# Side-chain changes in a minibinder against uridine kinase

The target is uridine kinase from Thermus thermophilus.

Target sequence: MSAPKPFVIGIAGGTASGKTTLAQALARTLGERVALLPMDHYYKDLGHLPLEERLRVNYDHPDAFDLALYLEHAQALLRGLPVEMPVYDFRAYTRSPRRTPVRPAPVVILEGILVLYPKELRDLMDLKVFVDADADERFIRRLKRDVLERGRSLEGVVAQYLEQVKPMHLHFVEPTKRYADVIVPRGGQNPVALEMLAAKALARLARMGAA

Starting binder: MTREEKRRVLRETLEELRRRRGEPVVEVEVNDGDVYVIHADNEDGLDELEDLIDMFEEREDVDLDIIDINER

Predicted structure:
Amino acid sequence: MSAPKPFVIGIAGGTASGKTTLAQALARTLGERVALLPMDHYYKDLGHLPLEERLRVNYDHPDAFDLALYLEHAQALLRGLPVEMPVYDFRAYTRSPRRTPVRPAPVVILEGILVLYPKELRDLMDLKVFVDADADERFIRRLKRDVLERGRSLEGVVAQYLEQVKPMHLHFVEPTKRYADVIVPRGGQNPVALEMLAAKALARLARMGAA
Amino acid sequence: MTREEKRRVLRETLEELRRRRGEPVVEVEVNDGDVYVIHADNEDGLDELEDLIDMFEEREDVDLDIIDINER
């Protein structure tokens, strides 16, 4: 008796598009049947660098991510093996010593700004979703989050956005929209998108049980 | 048009899309201004459209319009 291959959903979108909110809401709806793997905890470990140097890194460039580890963990989950997900400290710009155990599940969600960029990740996915929120709304939400929750200055957030976030979004993130099976408006406060994705996942879970 | 007339039109459109062979790109407006783009490039590609139509049929607070159908 072998478990059927998990149903894999990729959820991408620009910074503060609501992609994480949508992915988390979907995981809550499906409960124990979901393993969620957020890519923004998989930045390369830069703990050997002083904070000043970590602040200069372009965290929106594909090279900032530890893709090899993310892919290894995604593939382990697909084989029915648990993983120890790194926990990234967004205030200190480094991996914390903590890990989050993630158990295998019949549905796997791969979520992040760049999860649709590498072909190796796309090849694992059964459904590819891009959350297409308006750029001005995404900037406003990012500004609020970074200032109010992450201890960053307004001037620093604006500078980082103009110098790194926007150019990397236009060059690497936005073009991955072409790979999506479904492009949804707004990730947050969008019950229609959530219900559509949940219905698809539940239908696939039912087919796995019947097969 | 009434909701029942729209329901019939949406169902007929879905049936026509399923009978056609191809890879349609369907733009669906949900309520005021939320536009979904569905790339129907496999047998499961129209399932998302059907799910949206099911929600329209089940919920008075969901309105749908198919506003564009193109080929990829």
């Amino acid at each position: 008796m072998s478990a059927p291959k998990p149903f894999v959903i990729g959820i991408a979108g620009g910074t503060a598009s609501g992609k994480t909110t949508l992915a988390q809401a979907l995981a809550r709806t499906l409960g124990e049947r979901v393993a969620l793997l957020p890519m923004d905890h998989y930045y390369k470990d830069l703990g050997h660098l002083p904070l000043e140097e970590r602040l200069r890194v372009n965290y929106d460039h594909p090279d900032a991510f530890d893709l090899a580890l993310y892919l290894e963990h995604a593939q382990a989950l697909l084989r029915g093996l648990p993983v120890e997900m790194p926990v990234y400290d967004f205030r200190a710009y480094t991996r914390s010593p903590r890990r989050t155990p993630v158990r295998p599940a019949p549905v796997v969600i791969l979520e992040g700004i760049l999860v649709l960029y590498p072909k190796e990740l796309r090849d694992l996915m059964d459904l590819k979703v891009f959350v297409d929120a308006d750029a001005d709304e995404r900037f406003i939400r990012r500004l609020k989050r970074d200032v109010l929750e992450r201890g960053r200055s307004l001037e620093g957030v604006v500078a980082q956005y103009l110098e790194q976030v926007k150019p990397m979004h236009l060059h690497f993130v936005e073009p991955t929209k072409r790979y999506a099976d479904v492009i949804v408006p707004r990730g947050g406060q969008n019950p229609v998108a959530l219900e559509m994705l949940a219905a698809k996942a539940l239908a696939r879970l039912a087919r796995m049980g019947a097969a | 048009m009434t909701r029942e007339e729209k329901r019939r039109v949406l169902r007929e459109t879905l049936e026509e899309l399923r009978r056609r062979r191809g890879e349609p790109v369907v733009e669906v407006e949900v309520n005021d201004g939320d536009v979904y783009v569905i790339h129907a490039d496999n047998e499961d590609g129209l399932d998302e459209l059907e799910d949206l139509i099911d929600m329209f049929e089940e919920r008075e607070d969901v309105d749908l319009d198919i506003i564009d159908i193109n080929e990829r």

All structures and binding outcomes here are computed, not measured.

## Candidate 1: Y36F

Binder Tyr36 lies against target Val184, Pro185, Ala193 and Met196, and hydrogen-bonds to Asn190 and the Ala193 backbone. Introduce Y36F and you get a large decline in predicted binding against the reference, meaning the best design so far (here, the start). No reliable binding arrangement emerges, so this version may depend on the hydroxyl's bonds.

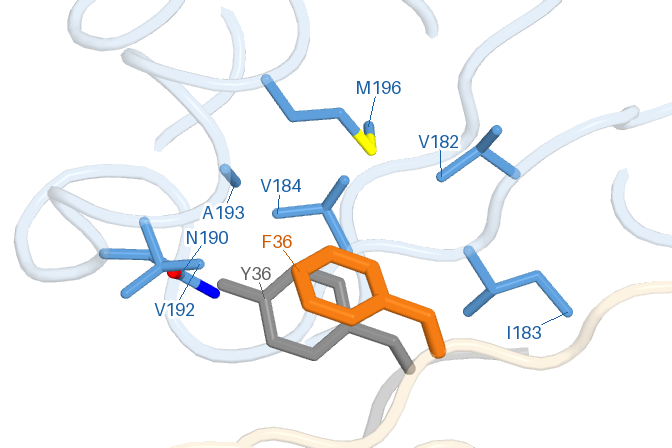
Y36F, with the old side chain gray, the new one orange and target residues, including Asn190 and Ala193, blue. The close-ups each come from a single predicted structure, whose polar contacts are dashed; the description keeps to bonds found in a majority of the models.

## Candidate 2: V37S

Binder Val37, on strand 2, touches target Ile183 and pairs with its backbone. The V37S variant's modelled binding parallels the reference, which stays. Serine keeps both interactions, suggesting that backbone pairing matters more here than the side chain.

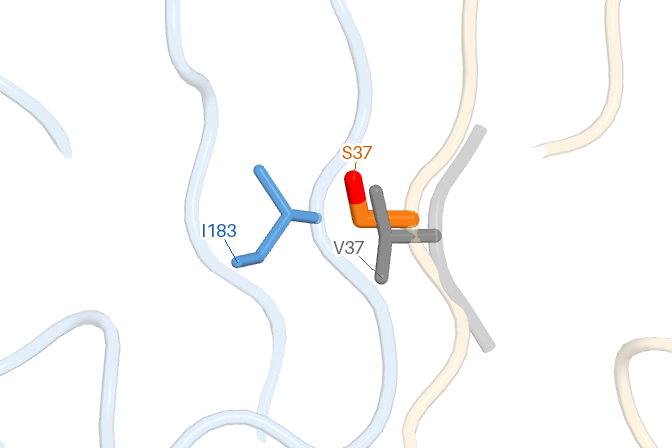
V37S beside target Ile183.

## Candidate 3: E48L

Binder Glu48, on helix 2, rests against target Leu127, Val182 and Met196. The predicted effect of E48L is that binding gets much stronger, and this variant becomes the reference. Leucine contacts target Val182, Met196 and Lys200. It probably spares the cost of stripping water from a carboxylate to place it on a greasy patch.

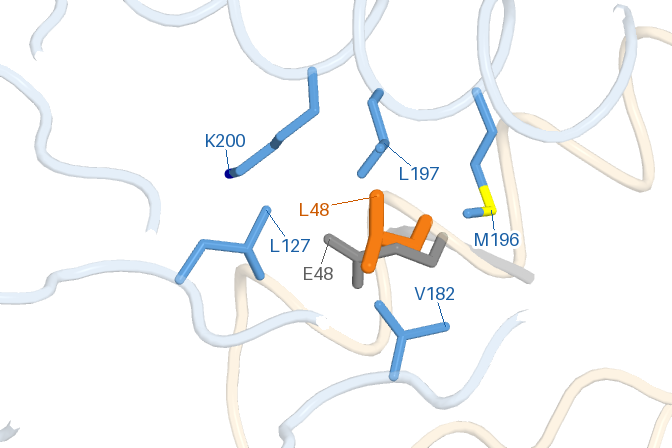
E48L among target Leu127, Val182, Met196 and Lys200.

## Candidate 4: Y36F/D47E

Binder Tyr36 bonds to target Asn190 and Ala193, while Asp47 on helix 2 forms a salt bridge with target Lys200. Per the model, Y36F/D47E probably impairs recognition severely, and the pair is dropped.

Phe36 has plenty of hydrophobic neighbours and Glu47 pairs with target Lys200 and Arg207. However, the tyrosine's bonds disappear, as does the bridge from binder Asp34 to target Arg186. Those losses may matter, but neither change can be blamed alone.

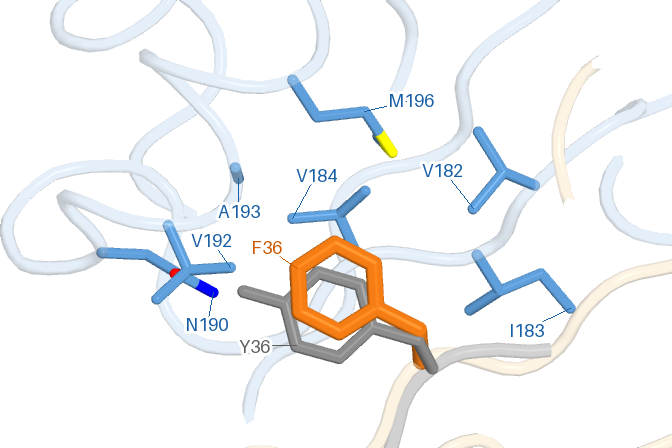
Y36F near target Val182, Val184, Asn190 and Met196.

## Candidate 5: D44I

Binder Asp44, on helix 2, pairs with target Lys200. With D44I, the complex is predicted to form slightly more readily, so the change is kept. Isoleucine touches target Leu127, Asp181 and Lys200, plausibly extending the hydrophobic patch around binder Leu48, while binder Asp51 picks up a bridge to that lysine.

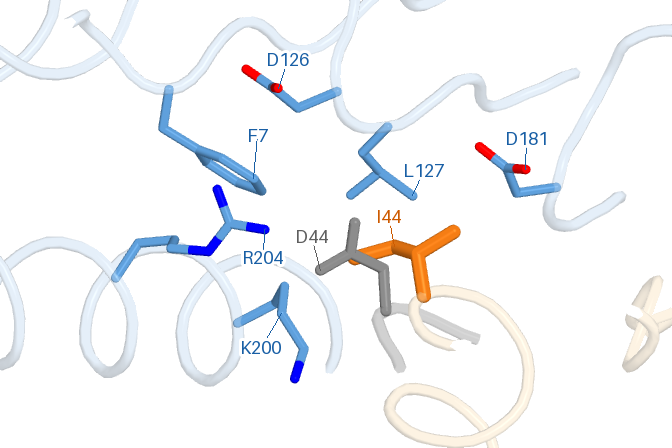
D44I near target Leu127, Asp181 and Lys200.

## Candidate 6: D34Q

Binder Asp34, on strand 2, touches target Pro185 and forms a salt bridge with Arg186. Expected affinity after D34Q is reduced, so aspartate stays. Glutamine still touches and hydrogen-bonds to the arginine, but a neutral amide seems a poor substitute for the charge.

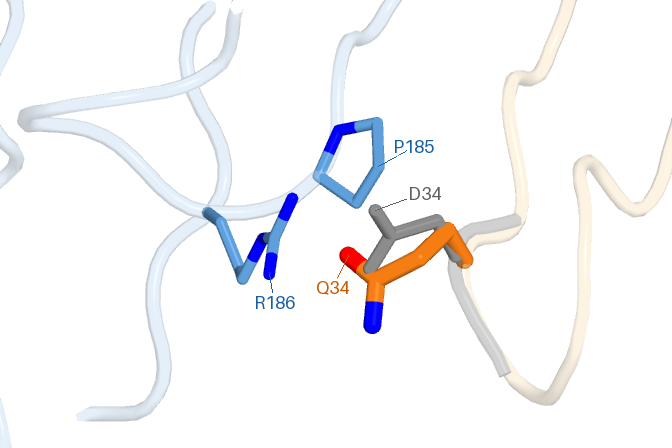
D34Q beside target Pro185 and Arg186.

## Candidate 7: D47W

Binder Asp47 bridges to target Lys200. Introduce D47W and predicted binding declines, leaving the reference in place. Tryptophan leans on target Lys200 and Ala203, while binder Ile44 and Leu48 lose touch with that lysine. The bulky ring may gain its contacts at its neighbours' expense.

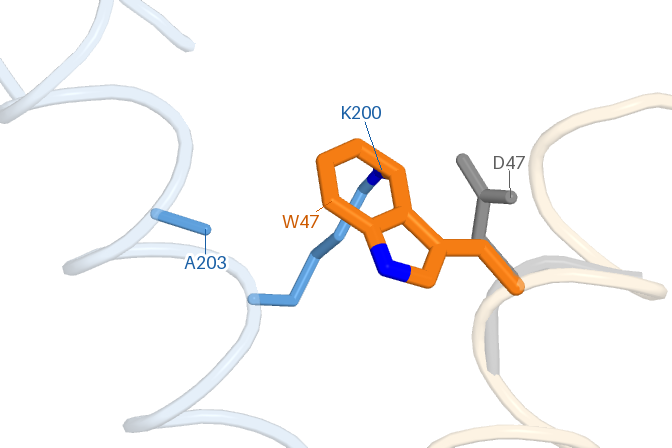
D47W beside target Lys200 and Ala203.

## Candidate 8: V37Y/L48Y

Binder Val37 pairs with target Ile183, and binder Leu48 meets target Leu127, Val182, Met196 and Lys200. In modelled binding, V37Y/L48Y falls far short of the reference and is discarded.

Tyr37 preserves the strand pairing. Tyr48 misses target Leu127, and binder Tyr36 loses target Met196. A large, polar-tipped ring may fit this patch badly, though the two changes are not tested separately.

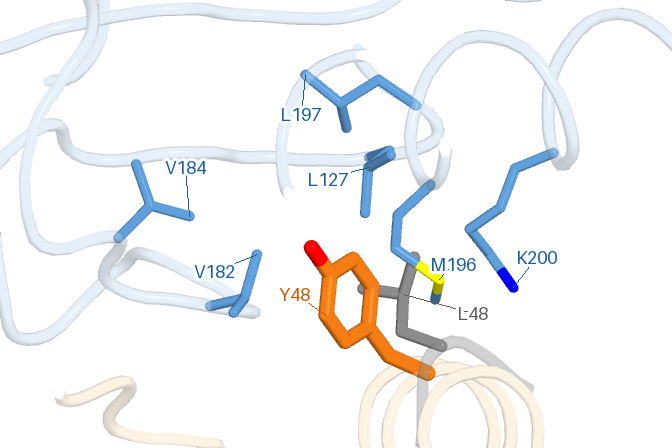
L48Y among target Leu127, Val182, Met196 and Lys200.

## Candidate 9: M55L

Binder Met55, on helix 2, spans Val192, Glu195 and Met196 on a target helix. M55L is expected to make binding much weaker, so methionine stays. Leucine reaches only Glu195, and binder Val30 and Tyr36 lose target Val192 and Ala193, respectively. A shorter, branched chain apparently cannot follow this surface as flexible methionine does.

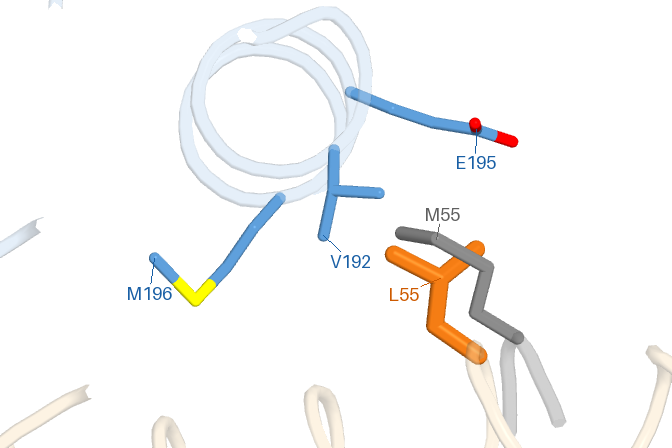
M55L facing target Val192, Glu195 and Met196.

## Candidate 10: D41R

Binder Asp41 sits in a loop with no consistent target contact. Per the model, D41R probably leaves recognition as it is, and it is not adopted. Arginine hydrogen-bonds to the backbone of target Arg178, Tyr179 and Ala180, but binder Asp47 loses its bridge to target Lys200. The effects may cancel.

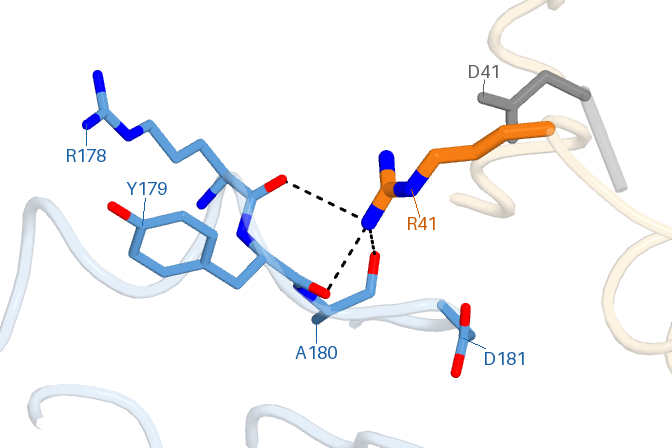
D41R near target Arg178, Tyr179 and Ala180.

## Candidate 11: Y36I/N42K

Binder Tyr36 nestles between target Val184, Pro185, Ala193 and Met196, while binder loop residue Asn42 only grazes target Asp181. With Y36I/N42K, the complex is predicted to form far less readily, and neither change is kept. The binder cannot be placed with confidence. Losing the ring is a plausible cause, though the lysine could contribute.

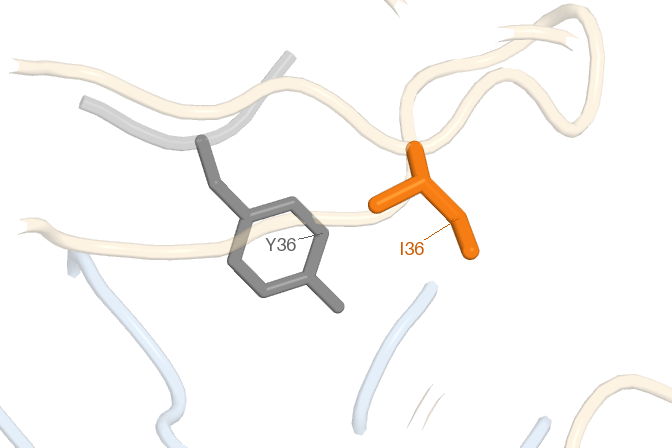
Y36I, with the old binder overlaid on the new pose and no target residue near enough to draw.

## Candidate 12: R7L/Y36F

Binder Arg7, on helix 1, has no lasting target contact, and binder Tyr36 still bonds to target Asn190 and Ala193. Computed affinity after R7L/Y36F is slightly improved, and both changes enter the reference.

Leu7 stays off the interface. Phe36 contacts target Val184, Pro185, Asn190, Val192, Ala193 and Met196, and binder Asn42 gains a hydrogen bond to target Asp181. Y36F fares very badly in candidates 1 and 4, so context seems decisive. Perhaps binder Ile44 and Leu48 together make the hydroxyl dispensable, or Leu7 helps indirectly; the contacts don't settle it.

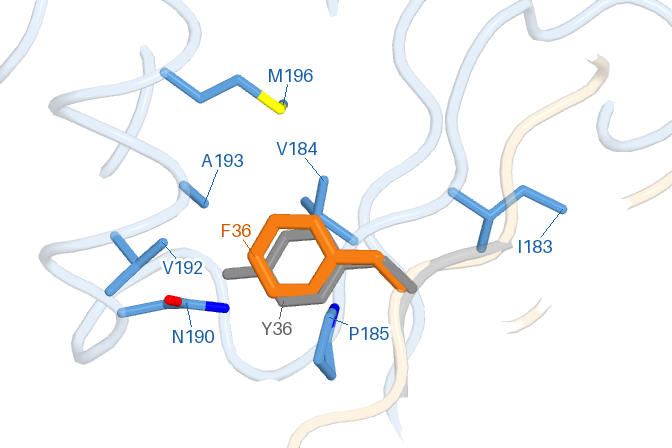
Y36F among target Val184, Pro185, Val192, Ala193 and Met196.

## Candidate 13: L48F

Binder Leu48 now touches target Val182, Met196 and Lys200. Introduce L48F and you get a drop in predicted binding, so leucine stays. Phenylalanine meets the same residues, but binder Phe36 loses target Asn190 and Met196. As in candidate 8, a ring here may disturb the packing next door.

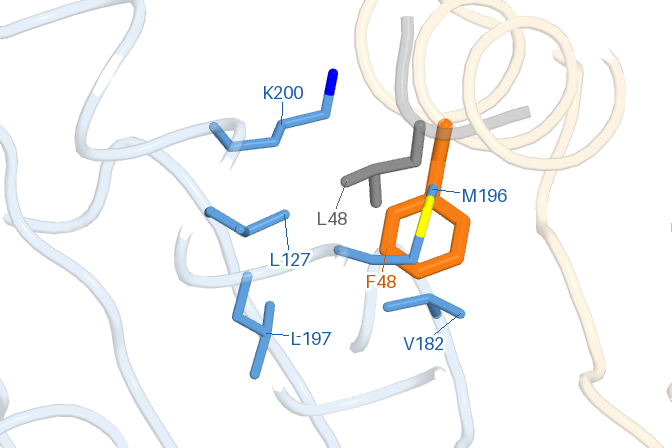
L48F among target Val182, Met196 and Lys200.

## Candidate 14: R59N

Binder loop residue Arg59 forms a salt bridge with target Glu195. The R59N variant's computed binding roughly matches the reference, which stands. Asparagine finds no steady partner, while binder Asp47 regains target Lys200. The loop's bridge appears dispensable or easily offset.

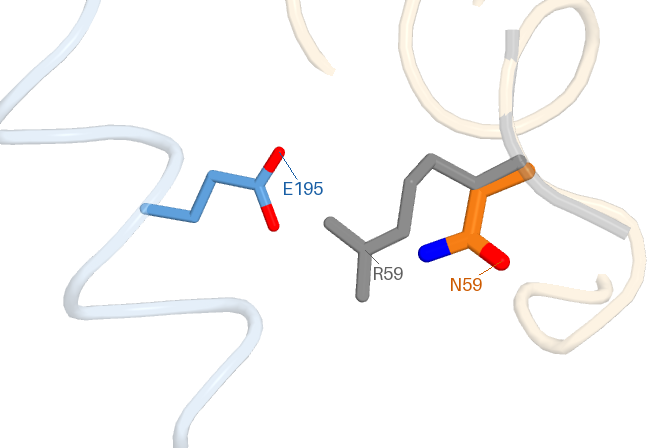
R59N near target Glu195.

## Candidate 15: R59Y

The change again replaces binder Arg59, the partner of target Glu195. The expected effect of R59Y is that binding gets neither stronger nor weaker, so arginine remains. Tyrosine touches and hydrogen-bonds to the glutamate. Such different side chains faring alike suggests a tolerant position.

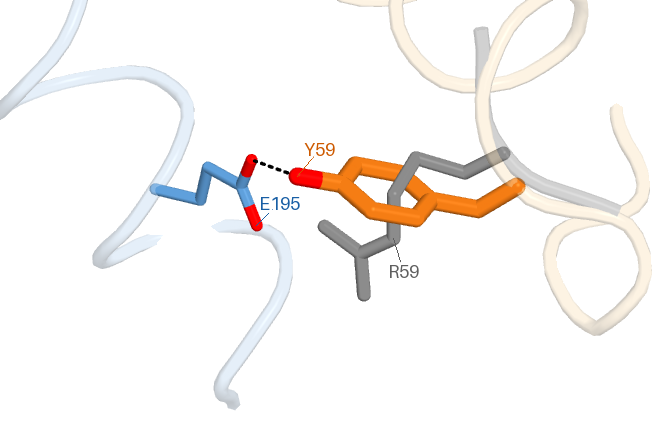
R59Y near target Glu195.

## Candidate 16: F36N/H39I

Binder Phe36 lies between the target's strand and helix. Further along strand 2, His39 touches target Arg178 and bonds to the backbones of Ala180 and Asp181. Per the model, F36N/H39I probably harms recognition greatly, and the pair is rejected.

The binder shifts: Asn36 contacts only target Asn190 and Val192, and Ile39 skims target Asp181 and Val182. Binder Val37 loses its backbone pairing and Asp34 its salt bridge. Either change, or both, may unseat the strand.

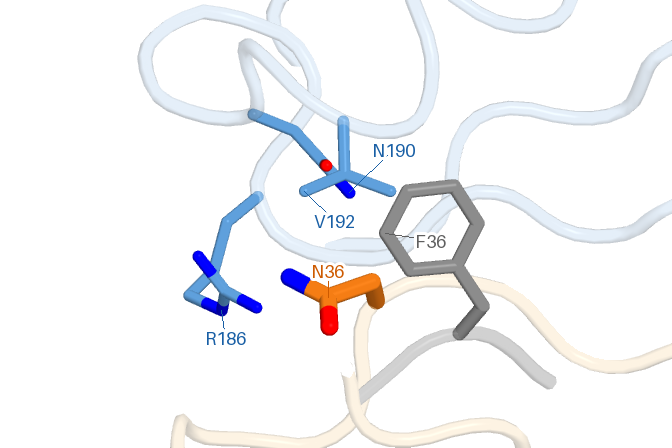
F36N near target Arg186, Asn190 and Val192, with the old binder overlaid on the new pose.

## Candidate 17: D34M

Binder Asp34 rests on target Pro185 and bridges to Arg186. With D34M, the complex is expected to form less readily, and the reference holds. Methionine touches target Pro185, Arg186 and Asn190 but, like glutamine, is neutral. Wider contact apparently does not repay the lost charge pair.

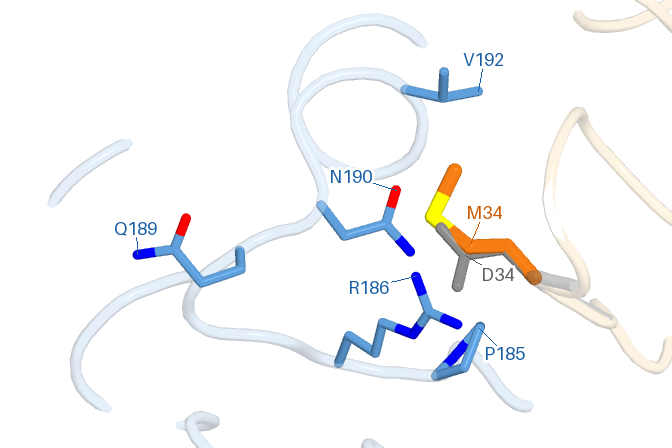
D34M near target Pro185, Arg186 and Asn190.

## Candidate 18: D51A/V62L

Binder Asp51, on helix 2, bridges to target Lys200, and binder loop residue Val62 just brushes target Val192. Predicted affinity after D51A/V62L is slightly improved, and both changes are kept.

Ala51 makes only glancing contact with target Met196 and Ala199, as does Leu62 with Val192. Binder Asp47 resumes its bridge to target Lys200, so one acidic partner may be enough. Neither change can be credited alone.

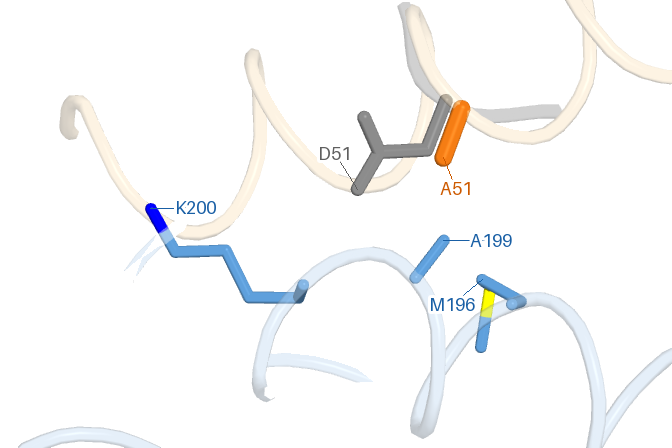
D51A near target Met196, Ala199 and Lys200.

## What this target wants from a binder

The best design overall is candidate 18, carrying R7L/Y36F/D44I/E48L/D51A/V62L. Its predicted binding is far better than the start's, and its interface is modelled with confidence.

Final binder: MTREEKLRVLRETLEELRRRRGEPVVEVEVNDGDVFVIHADNEIGLDLLEALIDMFEEREDLDLDIIDINER

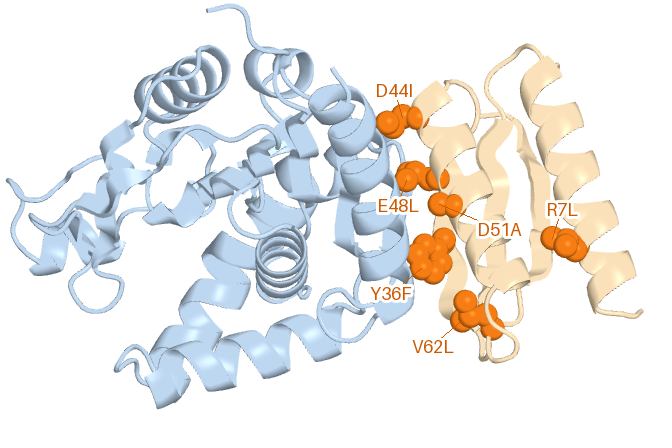
The final complex, with the target pale blue, the binder pale orange and side chains that differ from the start as orange spheres.

On binder strand 2, the predictions favor backbone pairing from positions 37 and 39 to target Ile183 and Asp181, and an acid at 34 facing target Arg186. They also favor an aromatic ring at 36, although phenylalanine replaces tyrosine successfully in only one of the backgrounds tried.

On helix 2, they favor nonaromatic hydrophobic side chains: leucine at 48 against target Val182 and Met196, methionine at 55 along the target helix and, more modestly, isoleucine at 44 near target Leu127. Aspartate at 47 suits target Lys200. Binder loop positions 41 and 59 seem to matter little.

The changes to avoid, on these predictions, are a carboxylate or ring at 48, a neutral residue at 34, tryptophan at 47, leucine at 55 and, probably, losing the ring at 36.